Target: Virulence factor domain-containing protein from unclassified Chloroflexota (possibly a single domain of it)

Target sequence, whose residues carry no prefix: MATLSIIWWRDIPAQVVAKDGRRSSKVVLHPRFQVAIDKAANRAGRREYNAYIAEWRKTQRPCGDDLETEVRTEAERLETEYTKHHLAELIQSGGVAGGPALPPATTSEISAT

Starting antibody Fv, with heavy (H:) and light (L:) chains each numbered sequentially: VH: QVQLQQPGAELVKPGASVKLSCKASGYDIRYYDMNWVKQRPGQGLEWIGNIWLSLRLLNYNERFKSKATLTVDTSSSTAYMQLSSLTSDDSAVYYCARSLRVLFAMDYWGQGTLVTVSA VL: EIVMTQAAPSVPVTPGESVSISCRSSKSLVLQGGFTLLYWFLQRPGQSPQLLIYRVSDRASGVPDRFSGSGSGTAFTLRISRVEAEDVGVYYCLQNVQSVPTFGAGTKLELK

The two are predicted to dock like this:
Amino acid sequence: MATLSIIWWRDIPAQVVAKDGRRSSKVVLHPRFQVAIDKAANRAGRREYNAYIAEWRKTQRPCGDDLETEVRTEAERLETEYTKHHLAELIQSGGVAGGPALPPATTSEISAT
Amino acid sequence: QVQLQQPGAELVKPGASVKLSCKASGYDIRYYDMNWVKQRPGQGLEWIGNIWLSLRLLNYNERFKSKATLTVDTSSSTAYMQLSSLTSDDSAVYYCARSLRVLFAMDYWGQGTLVTVSA
Amino acid sequence: EIVMTQAAPSVPVTPGESVSISCRSSKSLVLQGGFTLLYWFLQRPGQSPQLLIYRVSDRASGVPDRFSGSGSGTAFTLRISRVEAEDVGVYYCLQNVQSVPTFGAGTKLELK
């Protein structure tokens, strides 16, 4: 049975993957999504590597056999749903849909290790 | 047609510095990480560090923190690594490799620059 | 720092046979979200490393299906069925779960 997964950082989507046994297809969303994720992680104080990497999650659903069409269609839906305004709201909440706006980040740190 | 172009070789003297380049084409470097990896002749791979370009954050392997300095020029789509105070232990091939931020995969590699430190 | 161990420095093989290459990690490579960040690379003679398998079992674009990855937690295997001459080279595993990515020492696949 084919499945479609969306890979999220908190509530911001990044990639769509469909698999059926050994077959797979995948699409990385437009770069603005990764920019939004990075800004949300910075706003939330979650940019240290171990804190950042821990926030990746996925959701799954069954999908049809045409894996390439399935990932393309879902990616187009996500790119339409997540407007510039919607991503800006997610950035302000640190990537939590419906969450309160967080204070702006005041310091950039360079990782020392 | 992602490509990372590195010069083939550099011959340098002990105690000097060298600045290695990695020119990216076929994608926008601002949205990816750039990694550097060392391989001494006949030996394995050792990660040096990377730049998270979107946050302008530098991450170094502690063993290379005093040896390597990573920079980027986004206007020319070129990443750089400067190696300082060169010794014969620094003679190696140095690769640049881009990685996706989605769960980090080094998916495209340059061809490497052979650095030879010789008196 | 997570140590990646490839116990076999080389594996001889006859073309057409199948082979397995092992990799073990000193700590679990499983993230809180259930992802396992274990990668396989092939370095053919005179070439740069090439990503073969990401996240344990997912083949990179253009990689033939005779390459398959498996494993969980701390123990991982790359299997190559019907080995071809072009598969000769050094195979490296890599973890990227923690801040310093680390490679195994490599396993050289050699023709008998």
């Amino acid at each position: 049975m084919a499945t479609l997964s969306i890979i999220w950082w908190r509530d911001i989507p990044a990639q769509v993957v469909a698999k059926d046994g050994r077959r797979s297809s995948k699409v990385v969303l437009h770069p603005r999504f990764q920019v939004a994720i990075d800004k949300a992680a910075n706003r939330a104080g979650r940019r240290e590597y171990n804190a950042y990497i821990a926030e990746w999650r996925k959701t799954q659903r069954p999908c049809g056999d045409d894996l390439e069409t399935e990932v393309r269609t879902e990616a187009e839906r996500l790119e339409t749903e997540y407007t510039k305004h919607h991503l800006a709201e997610l950035i302000q909440s640190g990537g939590v849909a419906g969450g309160p706006a967080l204070p702006p980040a005041t310091t950039s740190e360079i990782s020392a290790t | 047609q992602v490509q990372l172009q590195q010069p083939g070789a550099e011959l340098v003297k002990p105690g000097a510095s060298v600045k290695l380049s990695c020119k990216a084409s076929g994608y926008d470097i601002r949205y990816y990480d750039m990694n550097w990896v060392k391989q001494r002749p006949g030996q394995g791979l050792e990660w040096i560090g990377n730049i998270w370009l979107s946050l302008r954050l530098l991450n170094y392997n502690e063993r290379f923190k005093s040896k390597a300095t990573l920079t980027v020029d986004t206007s020319s789509s070129t990443a750089y690594m400067q190696l300082s105070s060169l010794t014969s232990d620094d003679s190696a091939v140095y690769y640049c490799a881009r990685s996706l931020r989605v769960l980090f995969a080094m998916d495209y590699w340059g061809q490497g620059t052979l650095v030879t430190v010789s008196a | 720092e997570i140590v990646m161990t490839q116990a076999a420095p080389s594996v001889p093989v006859t073309p057409g046979e199948s082979v397995s290459i092992s990799c073990r990690s000193s700590k679990s490579l499983v993230l809180q979200g259930g992802f396992t960040l274990l990668y396989w690379f092939l370095q053919r003679p005179g070439q740069s490393p090439q990503l073969l398998i990401y996240r344990v079992s997912d083949r990179a674009s253009g990689v033939p299906d005779r390459f398959s990855g498996s494993g969980s937690g701390t123990a991982f295997t790359l299997r190559i069925s019907r080995v071809e001459a072009e598969d000769v080279g050094v195979y490296y595993c890599l973890q990227n779960v923690q801040s310093v990515p680390t490679f195994g020492a490599g396993t050289k696949l050699e023709l008998k």

All structures and binding outcomes here were predicted by computation, and none was measured.

## Step 1: CDR-H2 and the light framework

Summary for H:S54N/L:Y54F: a predicted setback relative to the baseline, the best design so far, which here was the starting Fv. H:Asn54 kept the serine's hydrogen bond and packing with Asp38, on a target helix. L:Phe54, lacking the tyrosine hydroxyl, lost the hydrogen bond to Lys26 and most of the packing, making it the likelier cause.

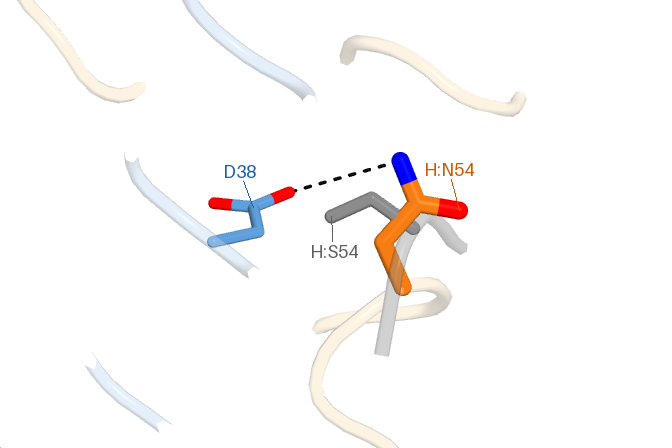
H:S54N beside Asp38, with the old side chain gray, the new one orange and the target blue. Throughout, dashed lines are the polar contacts of just the one model drawn; only those that persist from model to model count as bonds in the text.

## Step 2: CDR-H1 and CDR-H3

The predicted affinity of H:Y31W/H:V102Y came out far behind the baseline. H:Trp31 retained Pro31 and Val35 and added His30. H:Val102 had rested against the strand residues Ala14, Gln15 and Trp56, whereas the tyrosine lay against helical Tyr49, Tyr52 and Ile53. The ring may have been too large for the valine's site.

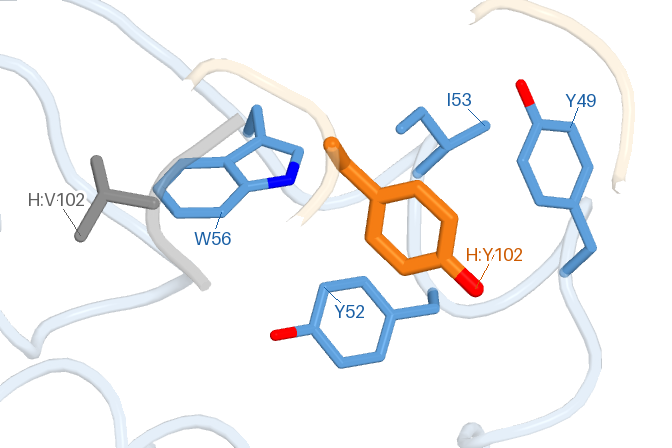
H:V102Y near Tyr49, Tyr52, Ile53 and Trp56, with the old binder overlaid on the new pose.

## Step 3: CDR-H2 and the light framework

H:S54R/L:Y54N yielded a looser binder in the model. Arginine might seem a natural partner for Asp38, but H:Arg54 merely leaned against it, losing the serine's hydrogen bond without forming a salt bridge. The shorter L:Asn54 scarcely reached Lys26. Either loss could have mattered.

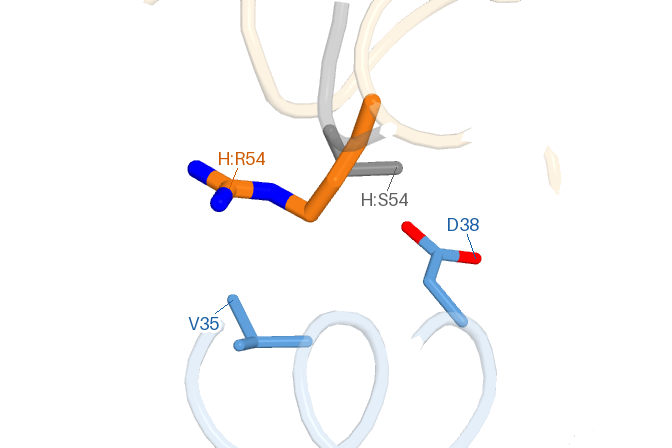
H:S54R with Val35 and Asp38.

## Step 4: CDR-H3 and CDR-L3

H:R101E/L:S99A appeared highly detrimental to predicted binding. H:Arg101 had formed a salt bridge with Asp38 and lain against Gln34 and Tyr52, while L:Ser99 had touched Tyr49. The variant could not be placed reliably, so its contacts were unknown. Repulsion between the new glutamate and Asp38 was a plausible cause.

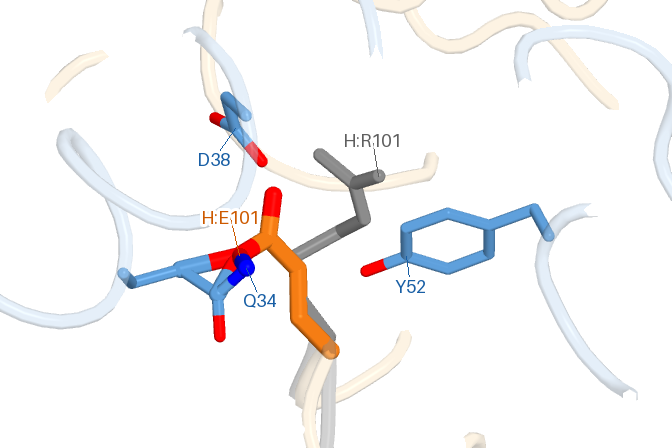
H:R101E with Gln34, Asp38 and Tyr52.

## Step 5: CDR-H1, CDR-H3 and CDR-L2

Summary for H:Y31F/H:V102E/L:R55Y: a large predicted setback. H:Phe31 preserved the contacts with Pro31 and Val35, and L:55 was peripheral with either side chain. H:Glu102, however, made no lasting contact with the target. A carboxylate is costly to strip of water and probably suited the largely nonpolar site beside Ala14 and Trp56 poorly.

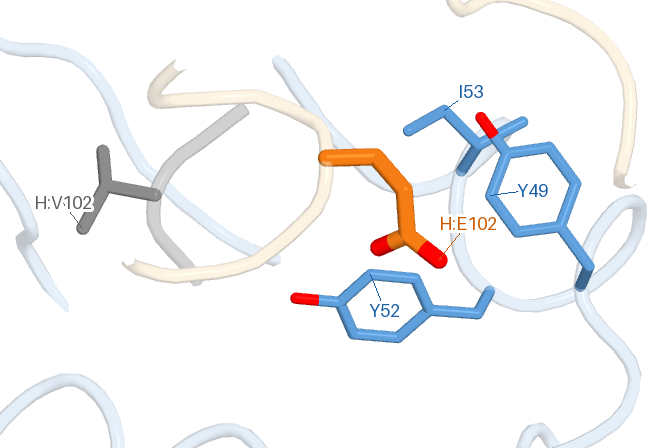
H:V102E near Tyr49, Tyr52 and Ile53, with the old binder overlaid on the new pose.

## Step 6: CDR-H2 and CDR-H3

The computed affinity of H:S54K/H:V102M/H:F104N fell far behind the baseline, and no trustworthy binding arrangement emerged. The substitutions replaced the serine bonded to Asp38, the valine against Trp56 and the phenylalanine against Tyr49 and Ile53. Their effects could not be separated, though every replacement of the compact H:Val102 had now accompanied a large loss.

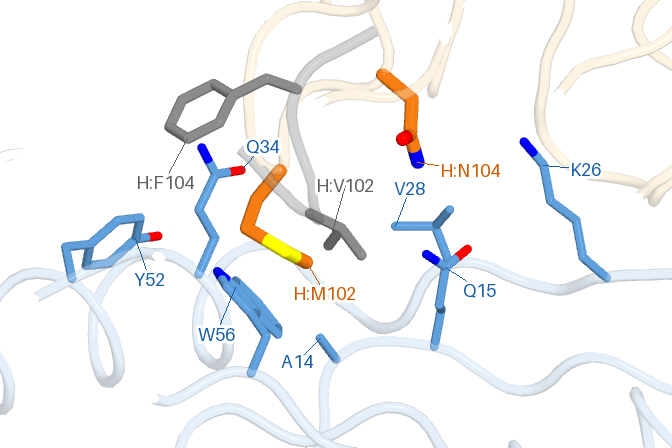
H:V102M and H:F104N among Ala14, Gln15, Lys26, Val28, Gln34, Tyr52 and Trp56.

## Step 7: CDR-H2 and CDR-L1

H:W52K/H:L58I/L:G33N yielded a tighter predicted binder and became the baseline. H:Lys52 gave up the tryptophan's contact with Tyr52 and only grazed Tyr49. H:Ile58 kept the leucine's contact with Ile110, added Ala112 and paired its backbone with Ser111 and Thr113 at the target's C-terminus. Isoleucine's β-branching favors extended backbone, which may have encouraged this pairing.

L:Asn33 hydrogen-bonded to the backbone of Ile53 and Trp56, where glycine had offered almost nothing. The backbones of H:Ser54 and H:Leu55 also gained bonds to Asn42 and Arg47, respectively. No substitution could be credited alone.

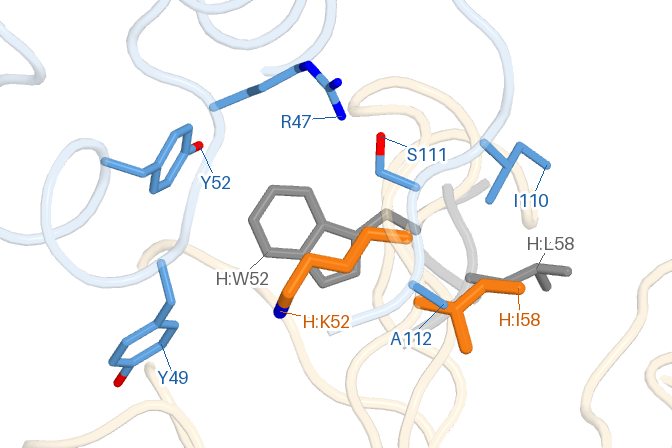
H:L58I and H:W52K with Arg47, Tyr49, Tyr52, Ile110, Ser111 and Ala112.

## Step 8: CDR-H3, CDR-L1 and CDR-L3

H:R101H/L:N33I/L:N96D appeared strongly detrimental to modelled binding, and the pose shifted. The shorter, mostly neutral H:His101 hydrogen-bonded to Tyr52 but lost Asp38. L:Ile33 touched Trp56 and Arg57, yet its hydrocarbon side chain could not reproduce the asparagine's bonds to target backbone. L:Asp96 lost the hydrogen bonds that L:Asn96 had made with Tyr49. The combined polar losses probably outweighed the new contacts.

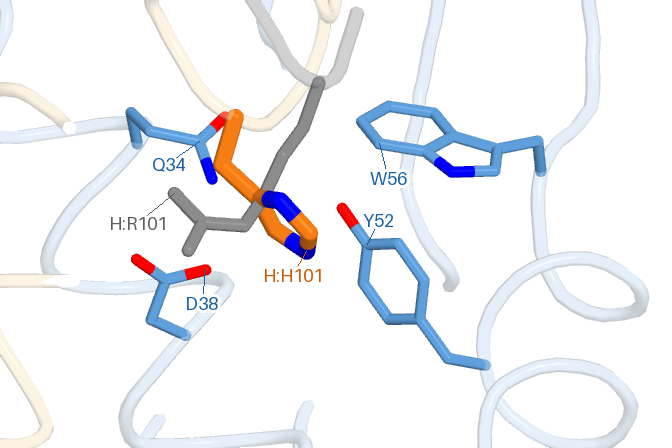
H:R101H with Gln34, Asp38, Tyr52 and Trp56.

## Step 9: CDR-H2 and CDR-L2

Summary for H:S54D/L:S61R: a setback in predicted binding. H:Asp54 put a negative charge beside Asp38, and the serine's bonds to Asp38 and Asn42 disappeared, as did the backbone pairing of H:Arg56 with Ser111. L:Ser61 had only brushed Lys26, and the arginine found no stable partner. Disruption of CDR-H2 seemed the likelier explanation.

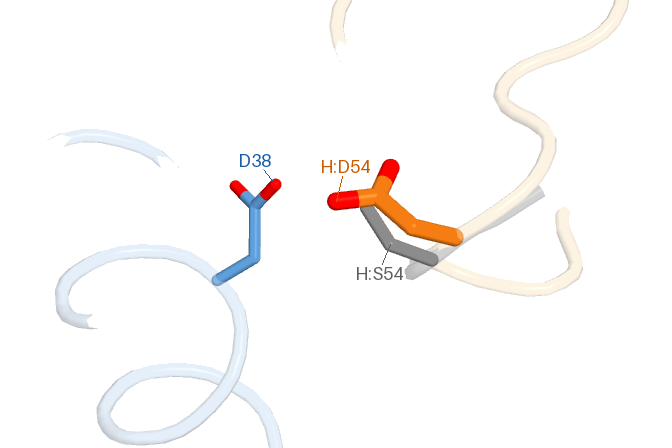
H:S54D beside Asp38.

## Step 10: CDR-H3, CDR-L1 and CDR-L3

The predicted affinity of H:R101E/L:N33S/L:S99A came out far behind the baseline. H:Glu101 lay against Gln34 and Trp56 without the salt bridge, and H:Tyr31 and H:Ser54 also lost packing against Asp38. L:Ser33 kept the bond to Trp56 but not Ile53, while L:Ala99 still touched Tyr49. As in step 4, an acid near Asp38 was the leading suspect.

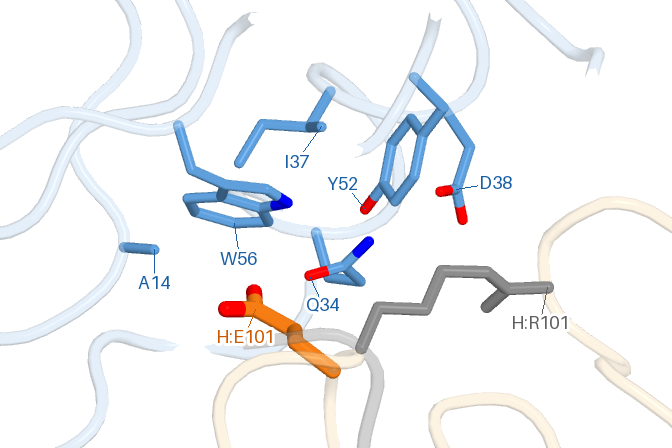
H:R101E with Ala14, Gln34, Ile37, Asp38, Tyr52 and Trp56.

## Step 11: CDR-H3 and CDR-L1

H:L103I/L:N33S yielded a looser binder in the prediction. H:103 made only marginal contact with Gln15 before and after. L:Ser33 this time lost the bonds to both Ile53 and Trp56, suggesting that serine was too short to hold the backbone as asparagine had.

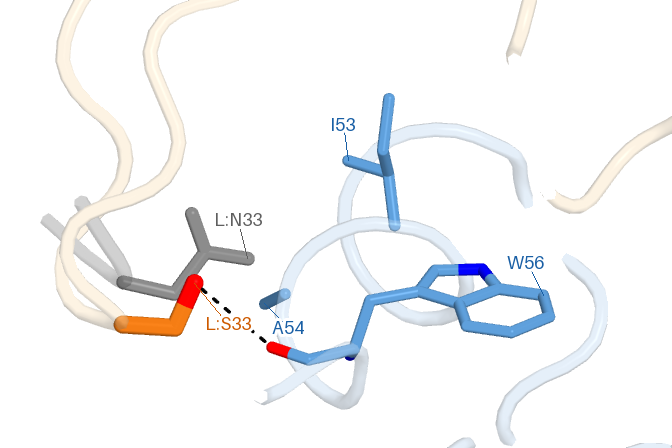
L:N33S with Ile53, Ala54 and Trp56.

## Step 12: CDR-H2, CDR-H3 and the light framework

H:L57Q/H:F104Y/L:Y54V appeared detrimental to computed binding. H:Leu57 had lain against the loop residues Arg47 and Glu48, but glutamine made only glancing contacts. H:Tyr104 left Ile53 for Gln15 and a hydrogen bond to Lys26, while the small L:Val54 lost Lys26 altogether. The new bond apparently did not repay the lost packing.

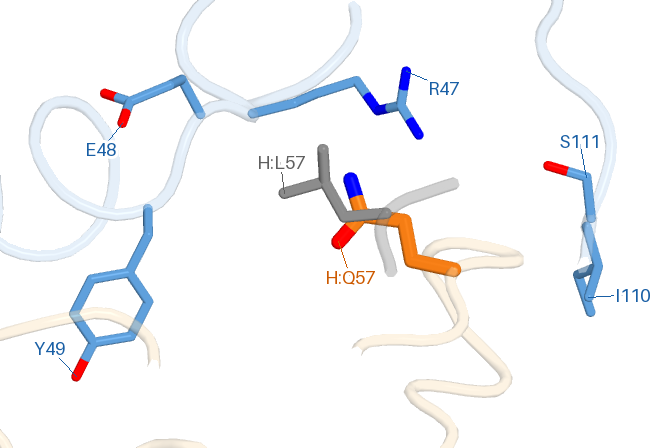
H:L57Q with Arg47, Glu48, Tyr49, Ile110 and Ser111.

## Step 13: CDR-H2 and CDR-L1

Summary for H:L55Y/L:F35Y: a major predicted setback, with no dependable model of the complex. H:Leu55 had nestled among Asp38, Arg47 and Tyr52, and L:Phe35 against Ile7, Trp56 and Arg57. Extra bulk at the first site or a buried hydroxyl at the second might have interfered, but no contacts were available to decide.

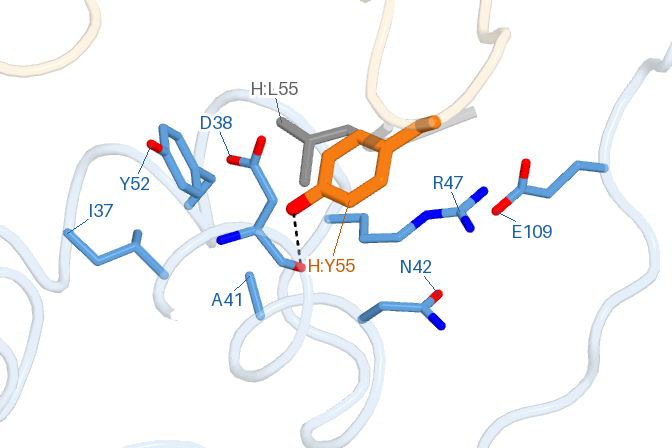
H:L55Y among Ile37, Asp38, Ala41, Asn42, Arg47, Tyr52 and Glu109.

## Step 14: CDR-H1 and CDR-L3

The predicted affinity of H:D33G/L:S99A came out ahead, and this variant became the baseline. Local contacts did not explain the gain: H:33 had no persistent target contact in either form, and L:Ala99 touched Tyr49 as serine had.

Elsewhere, H:Arg101 lost its salt bridge with Asp38 and bonded to the backbone of Leu29, H:Leu103 gained Ile53, and L:Tyr54 regained its hydrogen bond to Lys26. Removing the aspartate may have let the loops settle differently. The salt bridge was evidently dispensable here, and the presence of L:S99A pointed further toward H:R101E as the problem in steps 4 and 10.

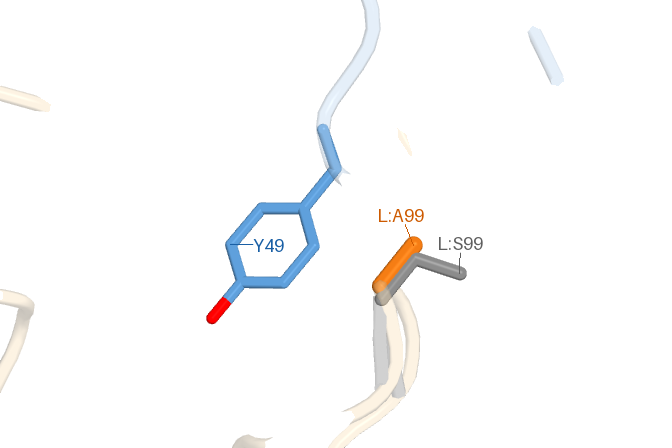
L:S99A beside Tyr49.

## Step 15: CDR-H2

H:L55Y/H:L57A/H:I58F yielded a looser modelled binder. H:Tyr55 found room against Asp38, Asn42 and Arg47, but lost Tyr52 and the backbone bond to Arg47. H:Ala57 shed the leucine's contacts, and H:Phe58 lost the pairing with Ser111 and Thr113. Neighboring H:Arg56 also let go of Arg47, Thr107 and Ser108, suggesting that this stretch gripped the target as a unit.

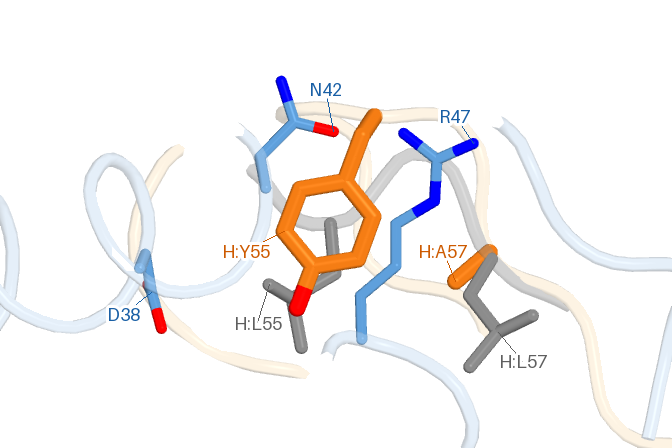
H:L55Y and H:L57A near Asp38, Asn42 and Arg47, with the old binder overlaid on the new pose.

## Step 16: CDR-H2 and CDR-L3

H:L57R/L:V97A appeared inconsequential for predicted binding and was not carried forward. H:Arg57 lost the leucine's contact with Ser111 but kept Glu48, added Tyr49 and hydrogen-bonded to the backbone of Arg47. Unlike glutamine or alanine, it seemed to replace the contacts it removed. L:97 remained at the fringe near Tyr49.

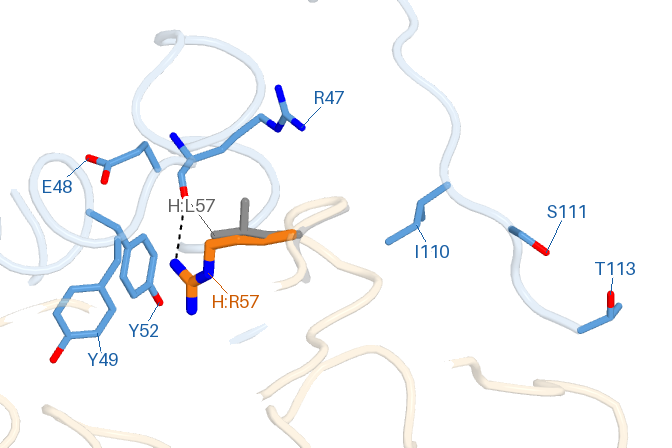
H:L57R with Arg47, Glu48, Tyr49, Tyr52, Ile110, Ser111 and Thr113.

## The resulting design and the target's preferences

The best design came from step 14 and carried H:D33G/H:W52K/H:L58I/L:G33N/L:S99A. It was predicted to bind far better than the starting Fv, with a confidently modelled interface.

Final sequence: VH: QVQLQQPGAELVKPGASVKLSCKASGYDIRYYGMNWVKQRPGQGLEWIGNIKLSLRLINYNERFKSKATLTVDTSSSTAYMQLSSLTSDDSAVYYCARSLRVLFAMDYWGQGTLVTVSA VL: EIVMTQAAPSVPVTPGESVSISCRSSKSLVLQNGFTLLYWFLQRPGQSPQLLIYRVSDRASGVPDRFSGSGSGTAFTLRISRVEAEDVGVYYCLQNVQAVPTFGAGTKLELK

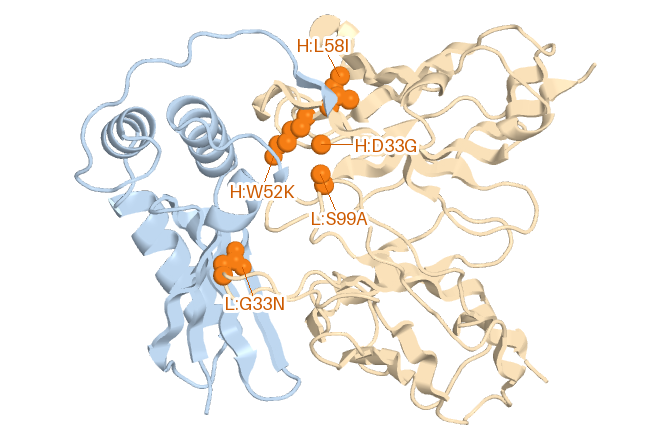
The final complex, with the target pale blue, the binder pale orange and side chains differing from the start as orange spheres.

Because substitutions were always combined, preferences at single positions remained inferences. The predictions favored a CDR-H2 that spanned Asp38, the Arg47 loop and the C-terminal strand. This meant a small hydrogen-bonding serine at H:54, leucine at H:55, arginine at H:56, leucine or arginine at H:57, and isoleucine at H:58 with its backbone paired to the target's.

Around Ile53 and Trp56, they favored nonpolar side chains, namely compact H:Val102, H:Leu103, L:Leu31, L:Phe35 and L:Leu37, together with L:Asn33 to bond the target backbone. Further polar contacts came from L:Tyr54 at Lys26, L:Asn96 at Tyr49 and the never-varied L:Asp58 at Lys19. Arginine was preferred at H:101, whether it reached Asp38 or the backbone of Leu29 and His30.

The predictions disfavored acids near Asp38, larger residues at H:54, H:55 or H:102, replacement of L:Tyr54 or L:Asn33, and changes that loosened CDR-H2 from the target's C-terminal strand.